The target is a carrier domain-containing protein from Pseudomonas, and the sequence used here may be just one domain of it. The site is a largely helical surface with adjoining loops, where hydrophobic and polar side chains lie close together.

Target sequence: MAEIWADVLKVERVGLSDDFFELGGHSLLATQLISRIHTGLGIDIPLRLIFEKPQLNEFIQAFASSGLSLTEDGLSDIEKMMNEMAGI

The starting binder, an antibody Fv: VH: EVQLVESGGGLVRPGRSLRLSCTVSGFISDDDGMSWVRQAPGKGLEWISFIDGKAFNYTKEYAASVKGRFTISRDDSKNIAYLQMNSLKTEDTAVYYCTRDVIVETPRGPIIVMDVWGQGTTVTVSS VL: DIQMTQSPSSLSASVGDRVTITCRTSQDVLRLLAWYQQKPGKAPKLLIFDASRLQTGVPSRFSGSGSGTVFTLTISSLQPEDFAAYYCQQLYSTPLTFGQGTRLEIK

A model of the two together, with the target as the first chain:
Amino acid sequence: MAEIWADVLKVERVGLSDDFFELGGHSLLATQLISRIHTGLGIDIPLRLIFEKPQLNEFIQAFASSGLSLTEDGLSDIEKMMNEMAGI
Amino acid sequence: EVQLVESGGGLVRPGRSLRLSCTVSGFISDDDGMSWVRQAPGKGLEWISFIDGKAFNYTKEYAASVKGRFTISRDDSKNIAYLQMNSLKTEDTAVYYCTRDVIVETPRGPIIVMDVWGQGTTVTVSS
Amino acid sequence: DIQMTQSPSSLSASVGDRVTITCRTSQDVLRLLAWYQQKPGKAPKLLIFDASRLQTGVPSRFSGSGSGTVFTLTISSLQPEDFAAYYCQQLYSTPLTFGQGTRLEIK
Repeated sequence: MAEIWADVLKVERVGLSDDFFELGGHSLLATQLISRIHTGLGIDIPLRLIFEKPQLNEFIQAFASSGLSLTEDGLSDIEKMMNEMAGI
Repeated sequence: EVQLVESGGGLVRPGRSLRLSCTVSGFISDDDGMSWVRQAPGKGLEWISFIDGKAFNYTKEYAASVKGRFTISRDDSKNIAYLQMNSLKTEDTAVYYCTRDVIVETPRGPIIVMDVWGQGTTVTVSS
Repeated sequence: DIQMTQSPSSLSASVGDRVTITCRTSQDVLRLLAWYQQKPGKAPKLLIFDASRLQTGVPSRFSGSGSGTVFTLTISSLQPEDFAAYYCQQLYSTPLTFGQGTRLEIK
């Protein structure tokens, strides 16, 4: 997840407490982020989530707890979820 | 039935300033952005600036050709967007269009679409 | 910046012809490509977005296709009102660049 944010925002790295909008995010980058997560994981994330939970850790936590078709495992497993689209 | 009307164009000398307005009639959402696009005489279209809606904290972007000289802003209480153009150059001579930039859902996620355009206002920068 | 190259730059055709205009992008823009029509002295009008979706009120003789780096606009049976300039635009990353345009003229 942090790597997708870094690539979309064109920054070297993104920390768990970093804010999408404080890193230079805007609506075009937000829609691109959602589209890349959809393409990579096959899930629909509401656009409102990025401005309701603009910190990476809050975004990941809301994402993991929302009951989407992803594993509910801790933050360390996010990249596995992205690669495998594990059944939930 | 959203309509956009640009105003404030005219003839100015190089180095001077001009402010364009884009008046929106009809409904515009807190999620909707606005852009400015220009067209030099006999030339193609150039996107120059974007401002997000309230939902995205009014974040702004600029093309390199205008960054540092132009400032986009909006006043949602009046349904107006502005383009403040400072340090004008002869290469800024163009018709200036404003657009409404909406979010549209697709099977792959949301996208941005510039769906409504104003009629344009002409800026001529000449000595 | 993403460069956008349209071909042809200009084209002459007759009413009833099928016309195809190509837009090539310097990098992958997914499906985030729009097509516009502009008549002389008028503002651009959105025809197609998301590579292939027709804007409301646009005649069905217009169609778009492609993804990634190569996109086409097709007019299946040219009408007198279709003689105009046509532009592609990528909406993948700022600056939201346009193609240089294609002028479609009556033969």

All structures and binding outcomes here come from computational prediction, not from experiment. Binder residues are marked VH or VL and numbered sequentially along each chain, and unmarked residues belong to the target. Each candidate is made from the best design so far and compared with it.

What happens with VH Phe50 to Leu and VH Pro110 to Lys? In CDR-H2, VH Phe50 grazes Ser27, while VH Pro110 in CDR-H3 rests against Thr31, Ile34 and Leu47.

Result: The candidate is expected to be a weaker binder and has no reliable pose. A charged lysine may suit this mostly hydrophobic patch poorly, though either edit could be responsible.

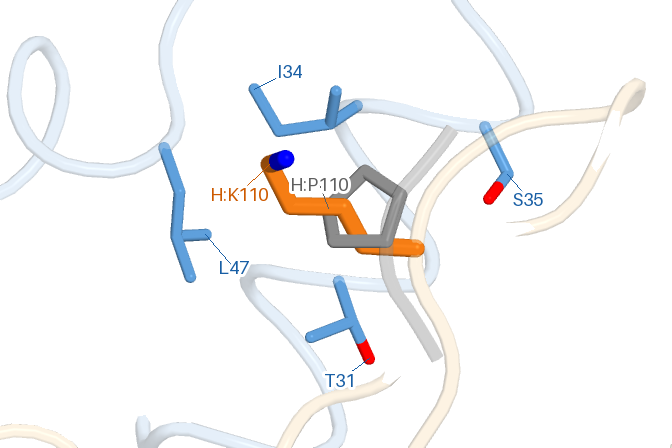
VH Pro110 to Lys beside Thr31, Ile34, Ser35 and Leu47, with the old side chain gray, the new one orange and target residues blue. Each close-up shows one of several predicted models, with close polar atoms joined by dashes; the text follows the consensus of the predictions, so the two can differ.

How do VL Ser93 to Tyr and VL Leu96 to Lys fare? Both original CDR-L3 residues lightly touch Leu28.

Result: Weaker binding is predicted, with no dependable placement on the target. Added bulk or charge next to Leu28 could be the cause.

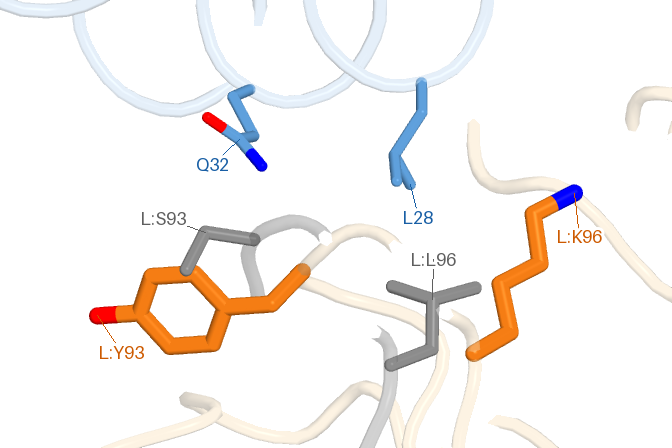
VL Ser93 to Tyr and VL Leu96 to Lys, with Leu28 and Gln32.

What about VH Pro110 to Arg with VL Tyr92 to Asp? The proline covers Thr31, Ile34 and Leu47, and the CDR-L3 tyrosine lies against Gln32.

Result: This too is expected to be a weaker binder, and its pose is uncertain. Both edits trade a ring for a charge, and losing proline may also loosen CDR-H3.

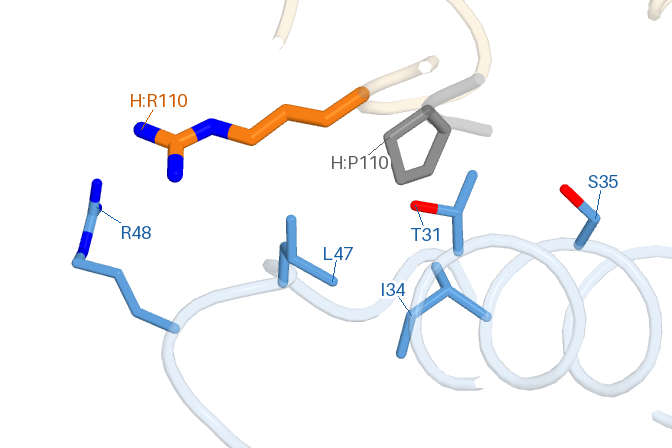
VH Pro110 to Arg, with Thr31, Ile34, Ser35, Leu47 and Arg48.

What follows from VH Ile103 to Pro and VH Ile112 to Lys? Within CDR-H3, the first isoleucine meets Leu47 and the second meets Ser27 and Leu28.

Result: The prediction is a weaker binder with no settled pose. Proline may distort the loop, and lysine is probably a poor partner for the nonpolar Leu28.

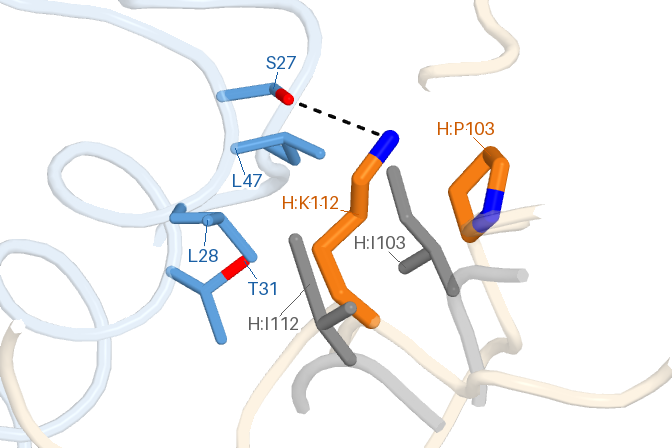
VH Ile103 to Pro and VH Ile112 to Lys, with Ser27, Leu28, Thr31 and Leu47.

What do VL Ser93 to Ala and VL Leu96 to Asn do? These again replace residues that only brush Leu28.

Result: Expected binding is about the same, and the starting design stays. Both new residues skim Leu28, the alanine also skims Gln32, and VH Ile112 loses its packing on Ser27. These peripheral positions seem to tolerate modest side chains.

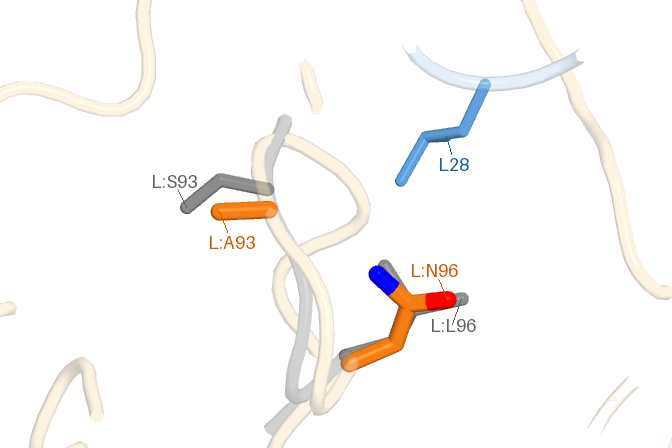
VL Ser93 to Ala and VL Leu96 to Asn, with Leu28.

How does the design respond to VH Phe56 to Trp and VH Gly109 to Trp? The CDR-H2 phenylalanine sits against Phe21, Ser27, Leu47 and Phe51, while the CDR-H3 glycine hardly reaches Ser35 and His38.

Result: The candidate is expected to be a stronger binder and becomes the best design so far. VH Trp56 keeps the old contacts and adds His26 and Ala30, and VH Trp109 lies against Ser35, His38 and Thr39. The pose shifts, bringing VH Asp52 against His26 and VL Leu30 against Thr39, while VL Tyr92 trades its packing on Gln32 for a hydrogen bond to Arg36. The larger rings plausibly bury more surface, but their shares cannot be separated here.

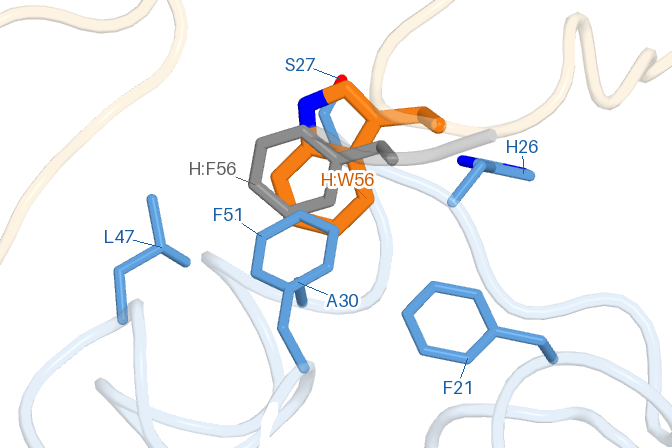
VH Phe56 to Trp, with Phe21, His26, Ser27, Ala30, Leu47 and Phe51.

What comes of VL Leu91 to Ile and VL Leu96 to Phe? VL Leu91 grazes Gln32, and VL Leu96 now presses against Leu28.

Result: A weaker binder is expected, and no trustworthy pose emerges. Both edits stay hydrophobic, so altered shape may be the difficulty.

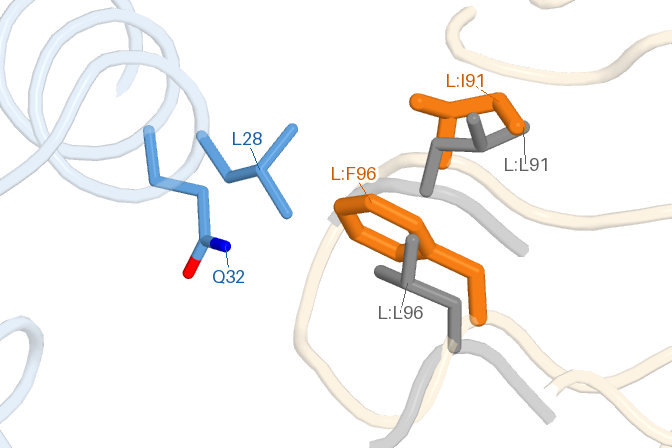
VL Leu91 to Ile and VL Leu96 to Phe, with Leu28 and Gln32.

What is the effect of VH Trp109 to Gly with VL Thr94 to Val? The tryptophan covers Ser35, His38 and Thr39, and the threonine has a backbone hydrogen bond with Lys10.

Result: Predicted binding is essentially unchanged, and neither edit is kept. The glycine just reaches Ile34, and the valine retains the bond to Lys10. VH Arg108 now packs against His38, and VL Tyr92 against Gln32. VH Trp109 thus looks dispensable, which points to VH Trp56 as the likelier source of the earlier gain.

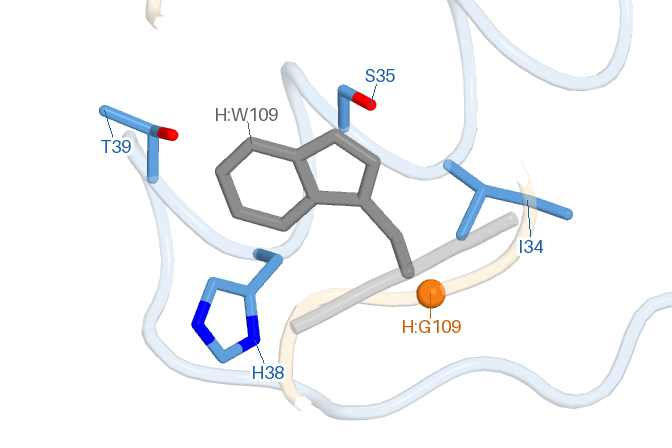
VH Trp109 to Gly, with Ile34, Ser35, His38 and Thr39.

How do VH Ile103 to Ser and VH Trp109 to Tyr compare? The isoleucine contacts Leu47, and the tryptophan contacts Ser35, His38 and Thr39.

Result: The pair is expected to give a weaker binder, whose pose is unresolved. Since even glycine appears acceptable at VH 109, lost hydrophobic contact with Leu47 is the likelier explanation.

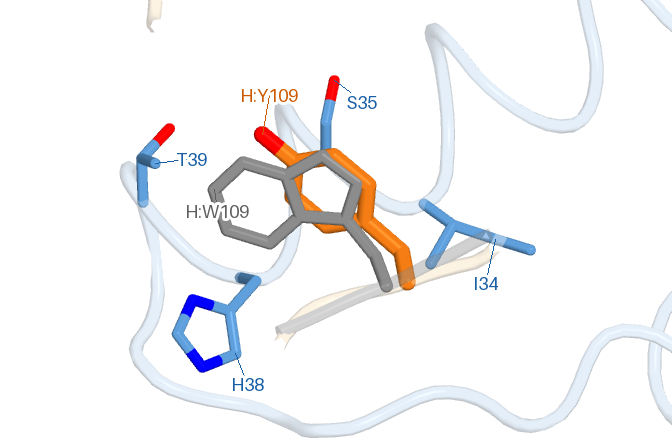
VH Trp109 to Tyr laid onto the earlier design's pose, with Ile34, Ser35, His38 and Thr39.

What happens with VH Asp52 to Thr and VL Tyr92 to His? The CDR-H2 aspartate touches His26 and hydrogen-bonds to both the side chain and backbone of Ser27. The tyrosine packs against and hydrogen-bonds to Arg36, and has a backbone hydrogen bond with Gln32.

Result: A much weaker binder is predicted, with no credible pose. Threonine probably cannot reproduce the carboxylate's grip on Ser27, and histidine may fall short of Arg36.

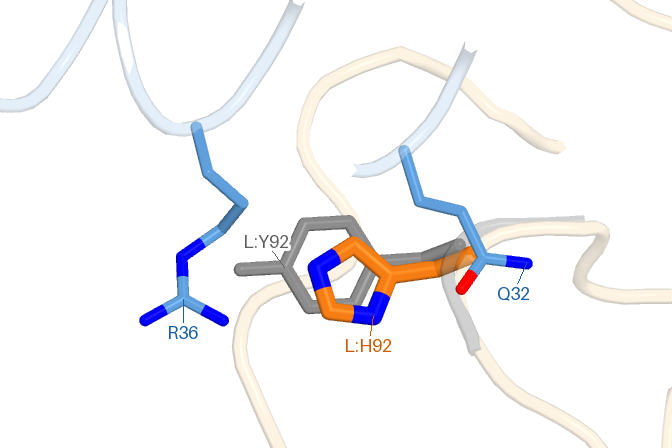
VL Tyr92 to His laid onto the earlier design's pose, with Gln32 and Arg36.

What about VH Trp109 to Ile with VL Tyr92 to Met? These replace the rings facing Ser35, His38 and Thr39, and Gln32 and Arg36, respectively.

Result: This candidate is expected to be a weaker binder and cannot be placed with confidence. Methionine lacks the tyrosine's hydroxyl, and branched isoleucine might constrain CDR-H3, but the cause is unclear.

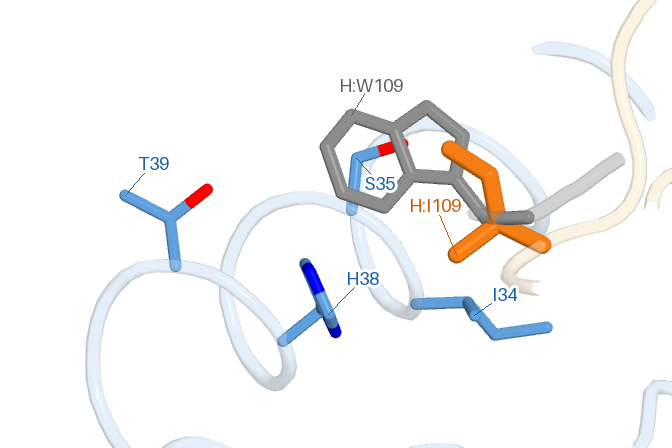
VH Trp109 to Ile, with Ile34, Ser35, His38 and Thr39.

How do VH Asp52 to Asn and VL Leu32 to Glu fare? The aspartate touches His26 and hydrogen-bonds to Ser27, while the CDR-L1 leucine brushes Ser35.

Result: Binding is predicted to be weaker, and the pose is in doubt. Asparagine keeps the shape of aspartate but loses the charge and swaps an acceptor for a donor, which may suit Ser27 less well. The new glutamate could also contribute.

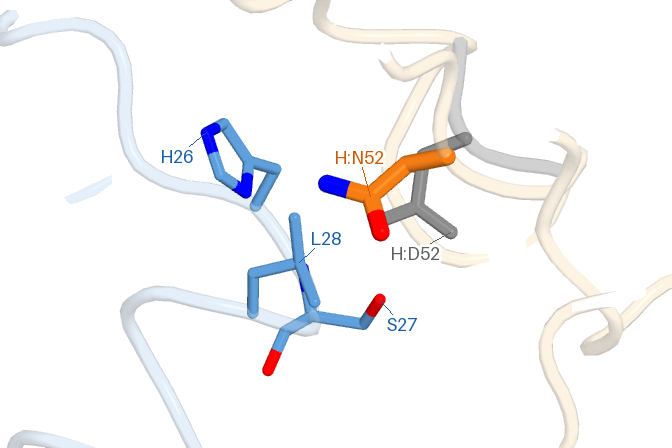
VH Asp52 to Asn laid onto the earlier design's pose, with His26, Ser27 and Leu28.

What follows from VH Asn57 to Arg with VH Trp109 to Gly? The CDR-H2 asparagine grazes Phe21, and the tryptophan lies over Ser35, His38 and Thr39.

Result: This is expected to be a much stronger binder, and both edits are carried forward. VH Arg57 lies against Phe21 and hydrogen-bonds to the backbone of Phe51, while the glycine makes no lasting contact. As the pose shifts, VH Ala55 meets Phe51, VH Phe50 leaves Leu28, and VH Asp52 and VH Trp56 leave His26. Restoring the glycine made little difference in an earlier pair, so the arginine probably matters more, its long side chain offering both packing surface and a polar tip.

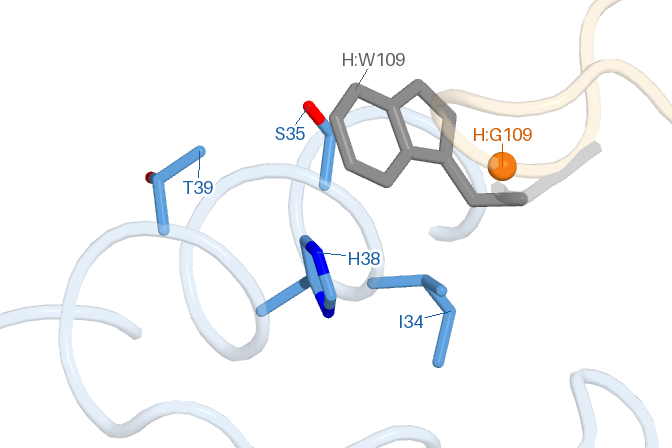
VH Trp109 to Gly, with Ile34, Ser35, His38 and Thr39.

What do VH Asp31 to Glu and VL Leu30 to Gly do? Neither original residue, in CDR-H1 and CDR-L1 respectively, is in steady contact with the target at this point.

Result: The expectation is a stronger binder, which becomes the best design so far. VH Glu31 reaches Phe51, presumably thanks to its extra methylene, while VL Gly30 stays clear of the target. The new contact could explain the gain, although an indirect effect of the glycine is possible.

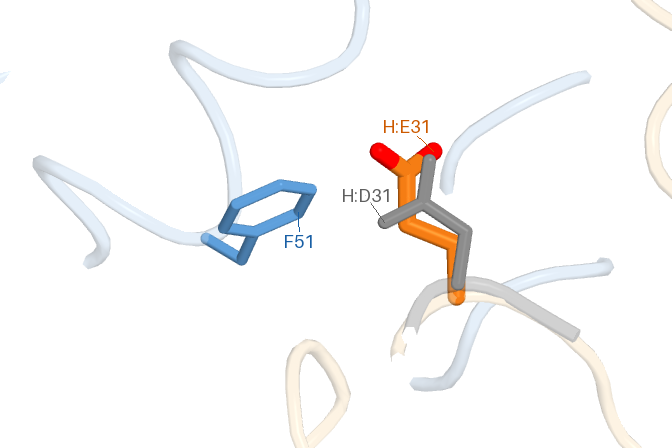
VH Asp31 to Glu, with Phe51.

What comes of VH Trp56 to His and VH Arg57 to Gly? The tryptophan now nestles among Phe21, Ser27, Ala30, Leu47, Ile50 and Phe51, and the arginine engages Phe21 and the Phe51 backbone.

Result: The candidate is expected to be a far weaker binder, without a reliable pose. A smaller, more polar ring probably fills the hydrophobic patch poorly, and glycine has no side chain to replace the arginine's contacts.

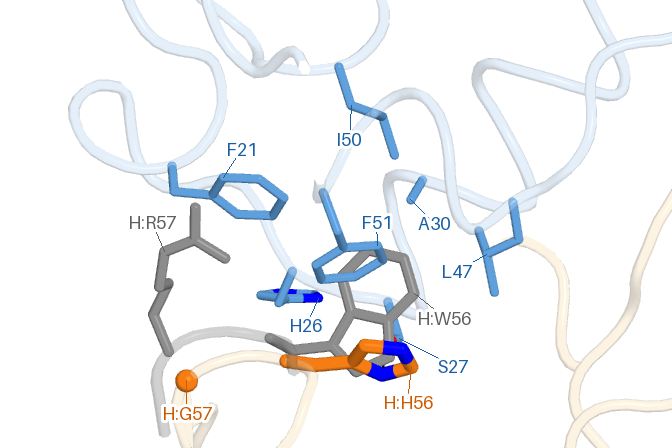
VH Trp56 to His and VH Arg57 to Gly, with Phe21, His26, Ser27, Ala30, Leu47, Ile50 and Phe51.

How does the design respond to VH Asp52 to Gly and VH Thr59 to Ser? The aspartate hydrogen-bonds to Ser27, and the threonine lightly touches Phe21, Gly25 and His26.

Result: Weaker binding is expected. The glycine has no steady contact, and VH Trp56 loses Ile50. VH Ser59 settles against His26 and VH Phe50 against Leu28, but this packing apparently cannot offset the missing bonds to Ser27.

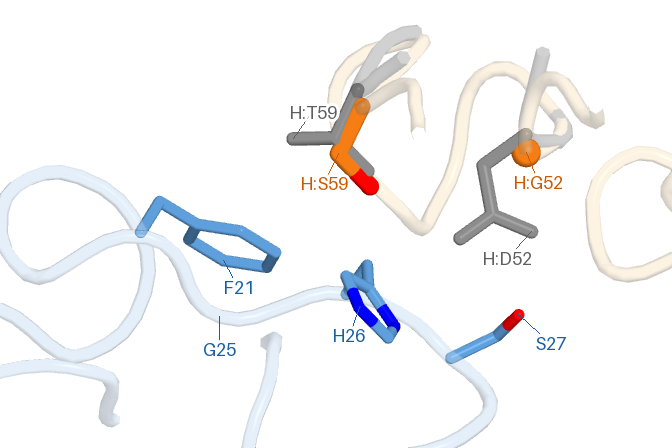
VH Asp52 to Gly and VH Thr59 to Ser, with Phe21, Gly25, His26 and Ser27.

What is the effect of VH Glu31 to Ile with VH Ile112 to Ser? The glutamate rests on Phe51, and the isoleucine on Ser27, Leu28 and Thr31.

Result: The prediction is for a weaker binder. VH Ile31 still packs against Phe51, but VH Ser112 only skims Leu28, and VH Pro110 loses Leu47. Reduced hydrophobic packing by CDR-H3 is the likelier cause.

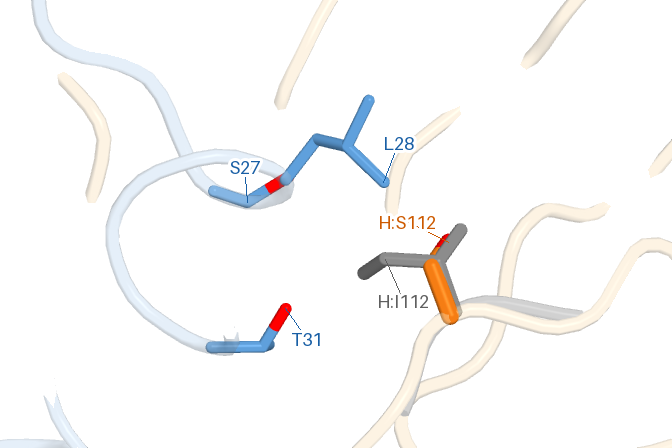
VH Ile112 to Ser, with Ser27, Leu28 and Thr31.

What happens with VH Arg57 to Ser and VL Tyr92 to Leu? The arginine contacts Phe21 and the Phe51 backbone, and the tyrosine has a backbone hydrogen bond with Gln32.

Result: A much weaker binder is expected. The serine merely grazes Phe21 and makes no bond to Phe51. The leucine keeps the bond with Gln32, and VH Arg108 gains a backbone hydrogen bond with Ser35. Losing the reach of VH Arg57 probably accounts for most of the drop.

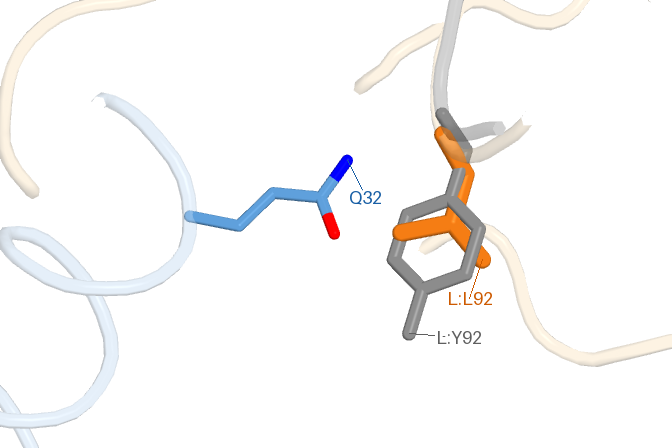
VL Tyr92 to Leu, with Gln32.

The best design overall carries VH Asp31 to Glu, VH Phe56 to Trp, VH Asn57 to Arg and VL Leu30 to Gly. It is expected to be a much stronger binder than the starting design, and its interface is predicted with confidence.

Final sequence: VH: EVQLVESGGGLVRPGRSLRLSCTVSGFISDEDGMSWVRQAPGKGLEWISFIDGKAWRYTKEYAASVKGRFTISRDDSKNIAYLQMNSLKTEDTAVYYCTRDVIVETPRGPIIVMDVWGQGTTVTVSS VL: DIQMTQSPSSLSASVGDRVTITCRTSQDVGRLLAWYQQKPGKAPKLLIFDASRLQTGVPSRFSGSGSGTVFTLTISSLQPEDFAAYYCQQLYSTPLTFGQGTRLEIK

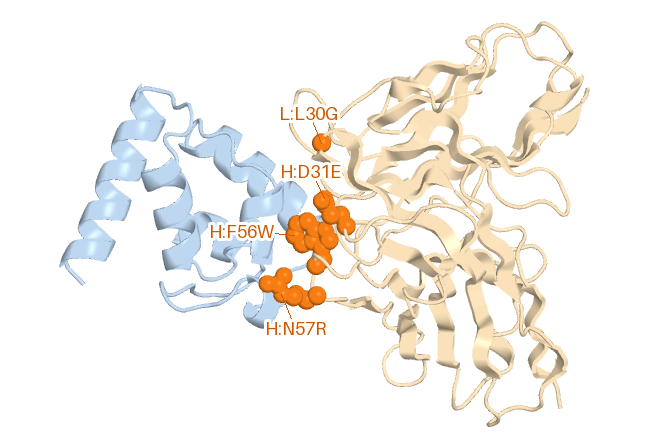
The whole final complex, with the target pale blue, the binder pale orange and side chains that differ from the start as orange spheres.

Because edits came in pairs, preferences at single positions remain inferences. The predictions favor an interface carried mainly by VH. In CDR-H2, they favor a large aromatic at VH 56 for the patch formed by Phe21, Ala30, Leu47, Ile50 and Phe51, an arginine at VH 57 to reach the Phe51 backbone, and an aspartate at VH 52 to hydrogen-bond with Ser27. In CDR-H3, they favor nonpolar VH Ile103, VH Pro110 and VH Ile112 against Leu28, Thr31, Ile34 and Leu47. At the edges, glutamate at VH 31 reaches Phe51, glycine suffices at VH 109, and tyrosine is the safest choice seen at VL 92. The predictions argue against putting charged or small polar residues at the nonpolar CDR-H3 contacts, shortening VH 56 or VH 57, replacing VH Asp52, and crowding Leu28 with bulkier CDR-L3 side chains.